# Minibinder variants against an ascorbate-specific PTS EIIA component

The target is the EIIA component of the ascorbate-specific phosphotransferase system (PTS) from Mycoplasmatota.

Target sequence: MSVNLLTSLKENDSILINQTASNWQDAVKISCQPLLDKGLISTEYVHAIIQSTIENGPYYILAPFLAMPHAEAGKGVFGNGFSLVVFNKPFYFEADSRPVQILITLAATNSDIHTSVALPQIVAAFEDVANIEKIKNAQSKEEIISLLEKVDFSKYLET

The binder is a 64-residue minibinder that meets it with two helices.

Starting design: MSRASLIALNFLRAYLHDYLVAGTPEARREFKTIHRLARIFVGEDPDKEATPETARALLKKYGI

Folding the sequences together gives this model.
Amino acid sequence: MSVNLLTSLKENDSILINQTASNWQDAVKISCQPLLDKGLISTEYVHAIIQSTIENGPYYILAPFLAMPHAEAGKGVFGNGFSLVVFNKPFYFEADSRPVQILITLAATNSDIHTSVALPQIVAAFEDVANIEKIKNAQSKEEIISLLEKVDFSKYLET
Amino acid sequence: MSRASLIALNFLRAYLHDYLVAGTPEARREFKTIHRLARIFVGEDPDKEATPETARALLKKYGI
Repeated sequence: MSVNLLTSLKENDSILINQTASNWQDAVKISCQPLLDKGLISTEYVHAIIQSTIENGPYYILAPFLAMPHAEAGKGVFGNGFSLVVFNKPFYFEADSRPVQILITLAATNSDIHTSVALPQIVAAFEDVANIEKIKNAQSKEEIISLLEKVDFSKYLET
Repeated sequence: MSRASLIALNFLRAYLHDYLVAGTPEARREFKTIHRLARIFVGEDPDKEATPETARALLKKYGI
């Protein structure tokens, strides 16, 4: 496995809780900041996500409260990794009534890592609605780490 | 429908949109991969040809 979701979150110190966003653009920027700090992405990638959202809408909302901001793999991406950012209250994308409170941001250097490795792990982590509720309400990043330690990230990976 | 299936179908919708907008070989490859993944999750034929029409049909069948 070229990237593991939980290992990435721990190694990159990319779990944030209790975040406050002034709008959805701010939320995306906040979710990207840990990856920027580690040099995994550039500001061009952050702008690409925001621009794609403006042009195409919030196409990366995956379930109630959960969204995966991303742009085209490989552009402005220098390493593979994830961030997981929890906001203290739900926010909404422009002209969209679906609440979002958890952003899981994916940096992938190529399409195969993006779709064949990263996305199946997100499904494994969030397929249990109890996980979304527990992550939304976590009072520490250690709580989120402990929860994700119970996830079988290989469950949906092809062998 | 399971939440895994819901997430996978929402991925399919997102990557179909990316393919239609960008039209690049990379976007098409991502779309094909996600189409297959979504079909696996909902128990449909994973080898169904990945086209906008087959993807839209799958999404409609499952209320996405």

The target site has a hydrophobic center, including Leu62, Met68, Leu119, Ile122 and Val123, bordered by polar residues such as Asn56, His70, His114 and Thr115. All structures and binding outcomes here are computed, and none has been measured experimentally.

## Trial 1: E26K

Binder Glu26, in helix 2, sits near the like charge of target Glu72. Predicted binding after E26K is greatly reduced, and the starting design remains the running best. The variant cannot be placed reliably on the target, so no contacts explain why a seemingly sensible charge reversal costs so much.

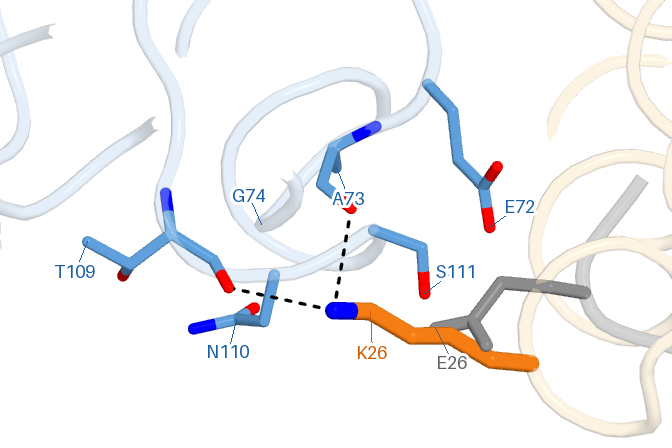
E26K near target Glu72 and Ser111, with the old side chain gray, the new one orange and target residues blue. Here and below, any dashes link polar atoms that lie close in one sampled model; the text follows the consensus of the predictions, so the two can differ.

## Trial 2: R3L/N10D

In helix 1, binder Arg3 rests against target Glu127 and Val129, while binder Asn10 contacts target Leu62 and hydrogen-bonds to its backbone. If we introduce R3L/N10D, we expect much looser binding. No dependable bound arrangement emerges. Aspartate lacks asparagine's hydrogen-bond donor, which may matter, but neither substitution is tested alone.

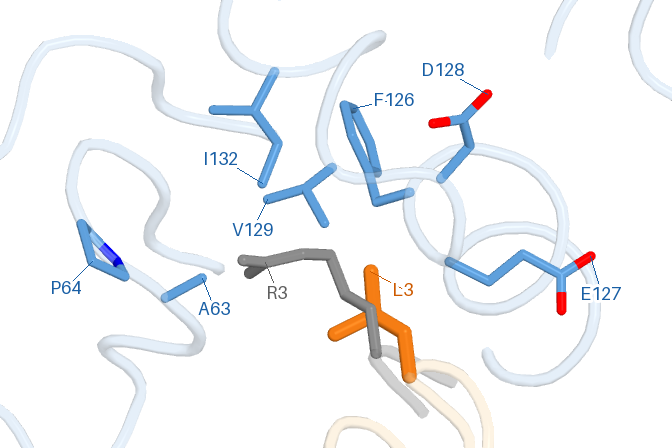
R3L near target Glu127 and Val129.

## Trial 3: L6H

Binder Leu6, in helix 1, only grazes target Leu62, Ala63 and Pro64. In the L6H mutant, predicted binding is preserved, and the substitution is not kept. Histidine still brushes Leu62 and Pro64, and elsewhere binder Arg29 and Glu30 gain hydrogen bonds to target Ser111 and His114, respectively. The position seems peripheral enough to accept a polar ring.

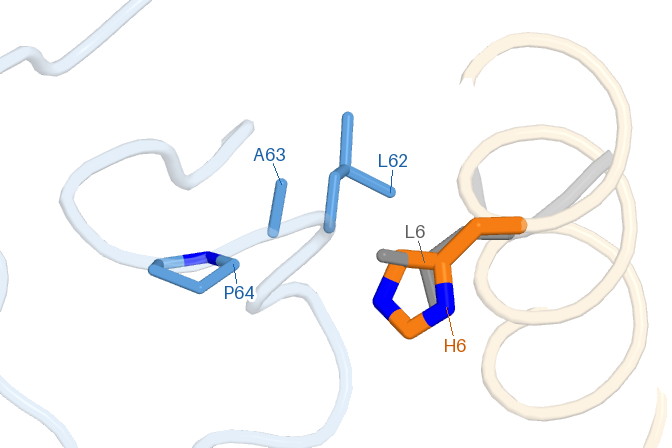
L6H beside target Leu62, Ala63 and Pro64.

## Trial 4: F11W

Binder Phe11, in helix 1, nestles among target Leu62, Met68, Leu119, Ile122 and Val123. The modeled grip of the F11W variant loosens sharply, and its position on the target becomes uncertain. The larger indole probably overfills this hydrophobic hollow.

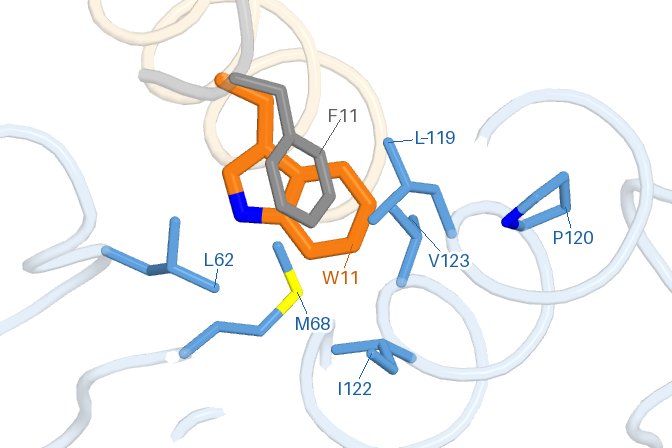
F11W among target Leu62, Met68, Leu119, Ile122 and Val123.

## Trial 5: I34N

Binder Ile34, in helix 2, lies against target Thr115 and Leu119. If I34N is applied, binding is predicted to stay flat, and isoleucine is retained. Asparagine gives up the packing but hydrogen-bonds to Thr115, as binder Glu30 now does too. These polar contacts may offset the lost hydrophobic ones.

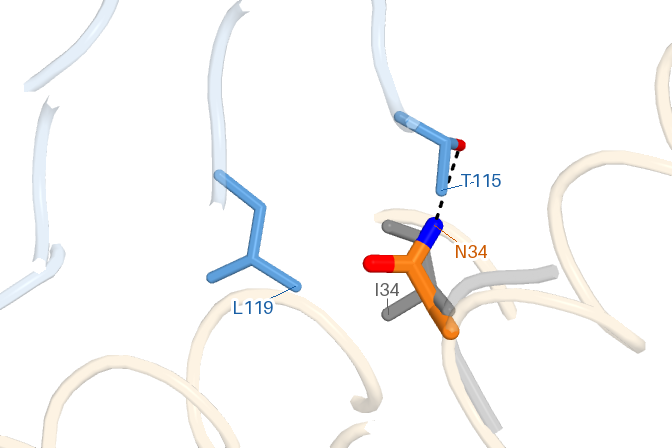
I34N beside target Thr115 and Leu119.

## Trial 6: A4N

Binder Ala4, in helix 1, makes glancing contact with target Val123, Glu127 and Tyr156. Computed binding after A4N is far weaker. With no trustworthy complex to inspect, one possible reason is that the gap admits a methyl group but not a larger, polar amide.

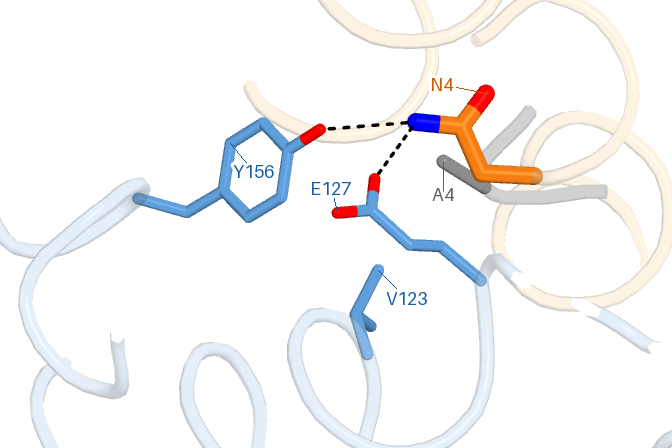
A4N near target Val123, Glu127 and Tyr156.

## Trial 7: F41I

Binder Phe41, in helix 2, presses against target Val123 and Tyr156. If we introduce F41I, we see much tighter predicted binding, and this variant becomes the running best. Isoleucine keeps both partners, while binder Leu37 gains packing with target Pro120, and binder Arg36 and Ile40 with target Glu158. The smaller side chain may let helix 2 settle closer.

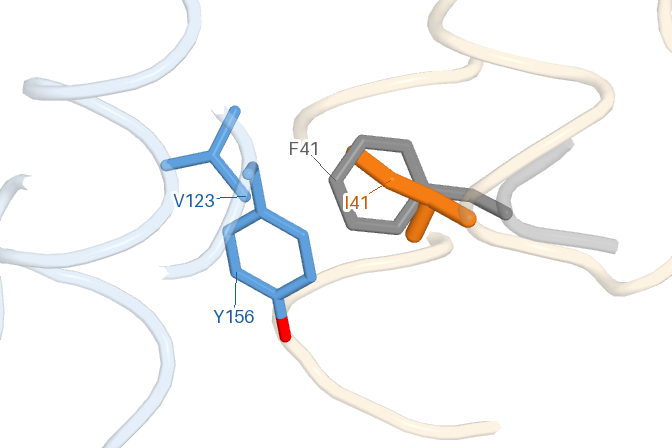
F41I beside target Val123 and Tyr156.

## Trial 8: A22Y/A27H

Binder Ala22 in helix 1 and Ala27 in helix 2 make no lasting contact with the target. The A22Y/A27H mutant preserves predicted binding and is not carried forward. The tyrosine skims target Ser52, and the histidine leans on target Glu72. Binder His17 gains contact with target Tyr59, while binder Ile40 loses target Glu158. These changes at the rim appear to add little overall.

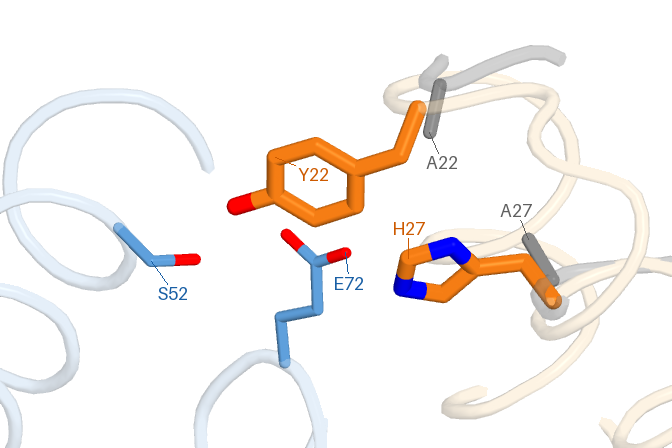
A22Y/A27H near target Ser52 and Glu72.

## Trial 9: F11M

Binder Phe11 occupies the hollow lined by target Leu62, Met68, Leu119, Ile122 and Val123. The predicted grip of the F11M variant tightens, and F11M joins F41I in the running best. Methionine keeps all these partners except Met68. The contacts alone do not explain the gain, but a flexible chain may fit with less strain than a rigid ring.

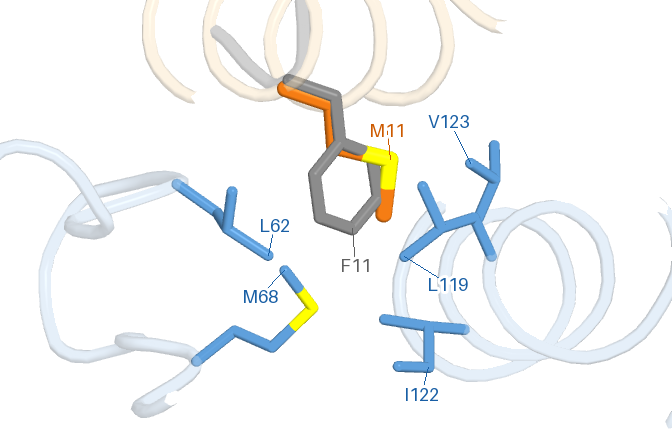
F11M among target Leu62, Met68, Leu119, Ile122 and Val123.

## Trial 10: Y15E

Binder Tyr15, in helix 1, lies against target His70, His114 and Leu119 and hydrogen-bonds to His114. If Y15E is applied, binding is expected to go down. Glutamate keeps the hydrogen bond but loses the packing, which suggests that the bond alone is not enough here.

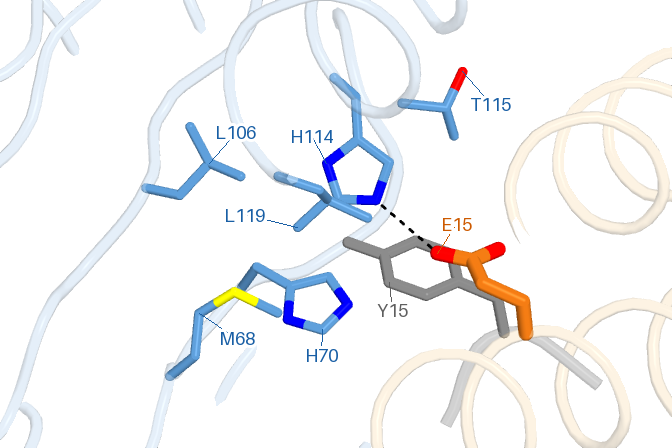
Y15E near target His70, His114 and Leu119.

## Trial 11: I40L

Binder Ile40, in helix 2, has no consistent target contact in the running best. Predicted binding after I40L is essentially unchanged, so isoleucine stays. Leucine reaches target Glu158, but touching a charged residue near the chain's end probably buries little hydrophobic surface.

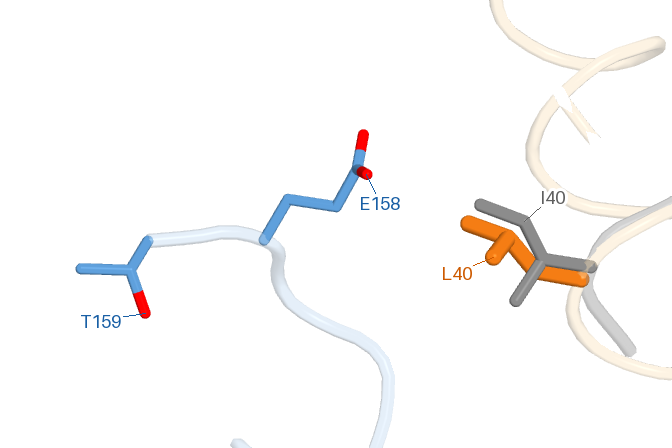
I40L near target Glu158 and Thr159.

## Trial 12: Y15G/I41D

Binder Tyr15 engages target His70, His114 and Leu119, while binder Ile41 covers target Val123 and Tyr156. If we introduce Y15G/I41D, the prediction is far looser binding, without a well-defined complex. Glycine removes the ring and may destabilize helix 1, while aspartate brings a charge to a hydrophobic patch. Either or both could be responsible.

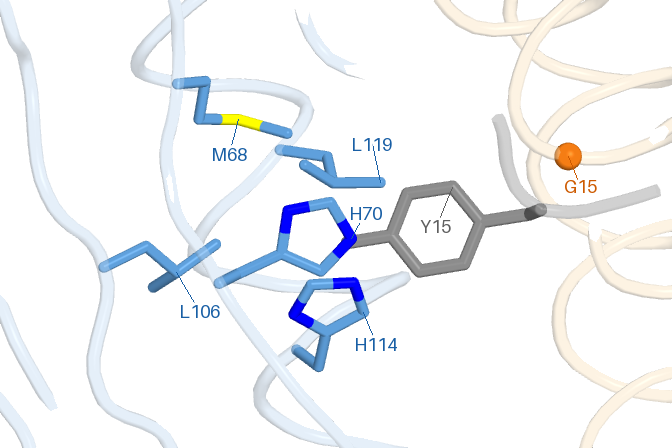
Y15G near target His70, His114 and Leu119.

## Trial 13: Y15Q/I34N

Binder Tyr15 and Ile34 both contact target Leu119, and the tyrosine also holds target His70 and His114. In the Y15Q/I34N mutant, computed binding is greatly diminished. Both amides make only faint contact, and the hydrogen bond to His114 disappears, as does that from binder Glu30 to target Ser111. I34N alone is neutral in the starting design, which points toward Y15Q or the combined loss of packing around Leu119, though this trial cannot separate them.

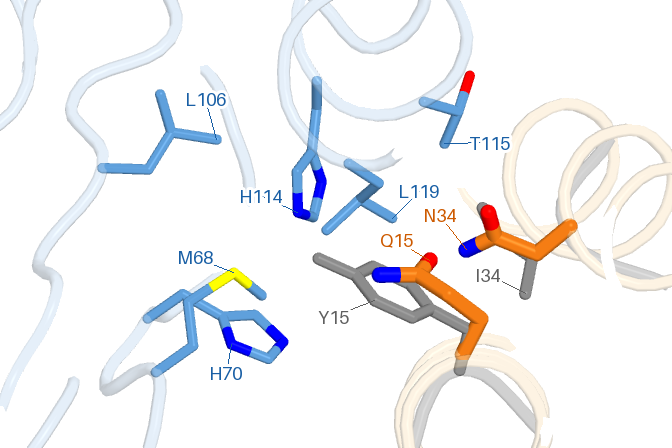
Y15Q/I34N near target His70, His114, Thr115 and Leu119.

## Trial 14: R3Q/H17I

In helix 1, binder Arg3 now touches target Glu127, Val129 and Ile132, while binder His17 contacts and hydrogen-bonds to target Asn56. The modeled grip of the R3Q/H17I variant tightens, and both substitutions enter the running best. Glutamine keeps Glu127 and Val129. Isoleucine gives up the hydrogen bond but lies against both Asn56 and target Tyr59. Hydrophobic contact with that ring may help, although neither substitution is isolated.

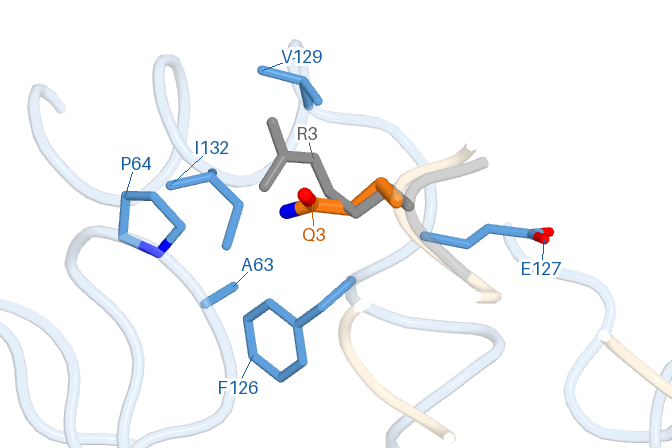
R3Q near target Glu127, Val129 and Ile132.

## Trial 15: L6P

In the running best, binder Leu6 rests on target Ala63. If L6P is applied, predicted binding drops steeply. Proline only brushes target Leu62, binder Gln3 loses target Glu127 and Val129, and binder Ile17 loses target Asn56. New contacts, including a hydrogen bond from binder Tyr15 to target His70, do not compensate. Since histidine is tolerated here, the likely cause is that proline, lacking a backbone NH, distorts helix 1.

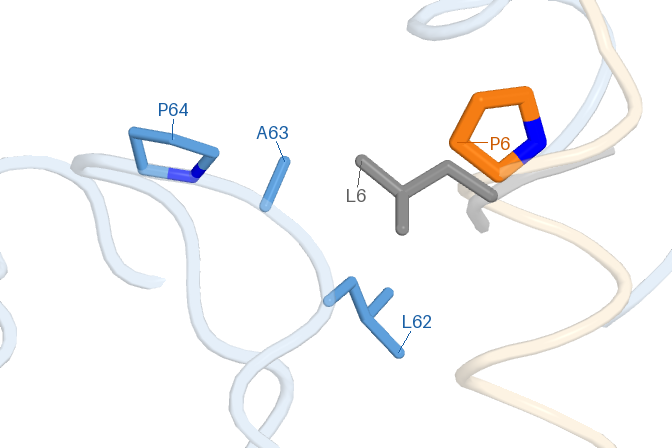
L6P beside target Leu62, Ala63 and Pro64.

## Trial 16: M11L/Y15K

Binder Met11 contacts target Leu62, Leu119, Ile122 and Val123, while binder Tyr15 contacts target Met68, His70, His114 and Leu119. Predicted binding after M11L/Y15K is about the same, and the running best stands. Leucine trades Ile122 and Val123 for Met68. Lysine keeps both the hydrogen bond to His114 and the packing against Leu119, so its long chain may partly replace the ring. Elsewhere, binder Glu30 and Ile34 gain target His114 and Thr115, respectively, and binder Ile17 loses target Asn56. The substitutions could also offset each other.

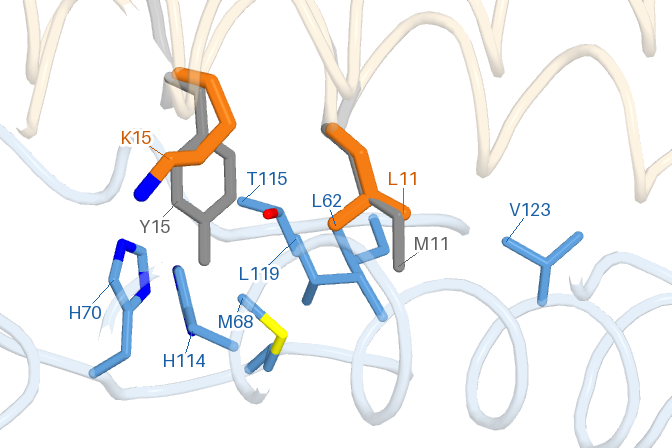
M11L/Y15K near target Leu62, Met68, His114 and Leu119.

## Overall best: R3Q/F11M/H17I/F41I

This design has a confidently modeled interface and is predicted to bind far better than the start.

Final sequence: MSQASLIALNMLRAYLIDYLVAGTPEARREFKTIHRLARIIVGEDPDKEATPETARALLKKYGI

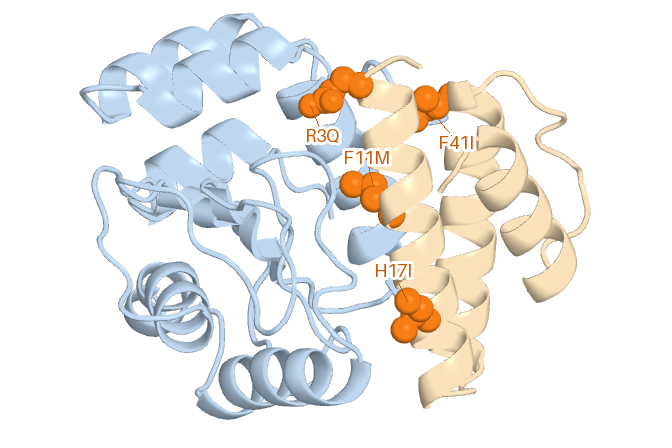
The final complex, with the target pale blue, the binder pale orange and the R3Q/F11M/H17I/F41I side chains as orange spheres.

## What this target wants from a binder

The predictions favor medium-sized, nonaromatic hydrophobic side chains over the target's center: methionine at binder position 11 and isoleucine at 41, alongside binder Ile7, Ile34 and Leu37. At binder position 15 they favor a side chain, such as tyrosine, that both covers target Leu119 and hydrogen-bonds to target His114.

Around that center, binder Asn10 hydrogen-bonds to the backbone of target Leu62, binder Asp18 to target Tyr59 and His70, and binder Glu30 to target Ser111. Binder Arg36 forms a salt bridge with target Glu158. Binder Gln3 and Ile17 are favored as a pair, while the substitutions tried at 22, 27 and 40 make little difference.

In the binder, the predictions argue against tryptophan at 11, asparagine at 4, proline at 6, glutamate at 15 and lysine at 26, and against the pairs R3L/N10D, Y15G/I41D and Y15Q/I34N.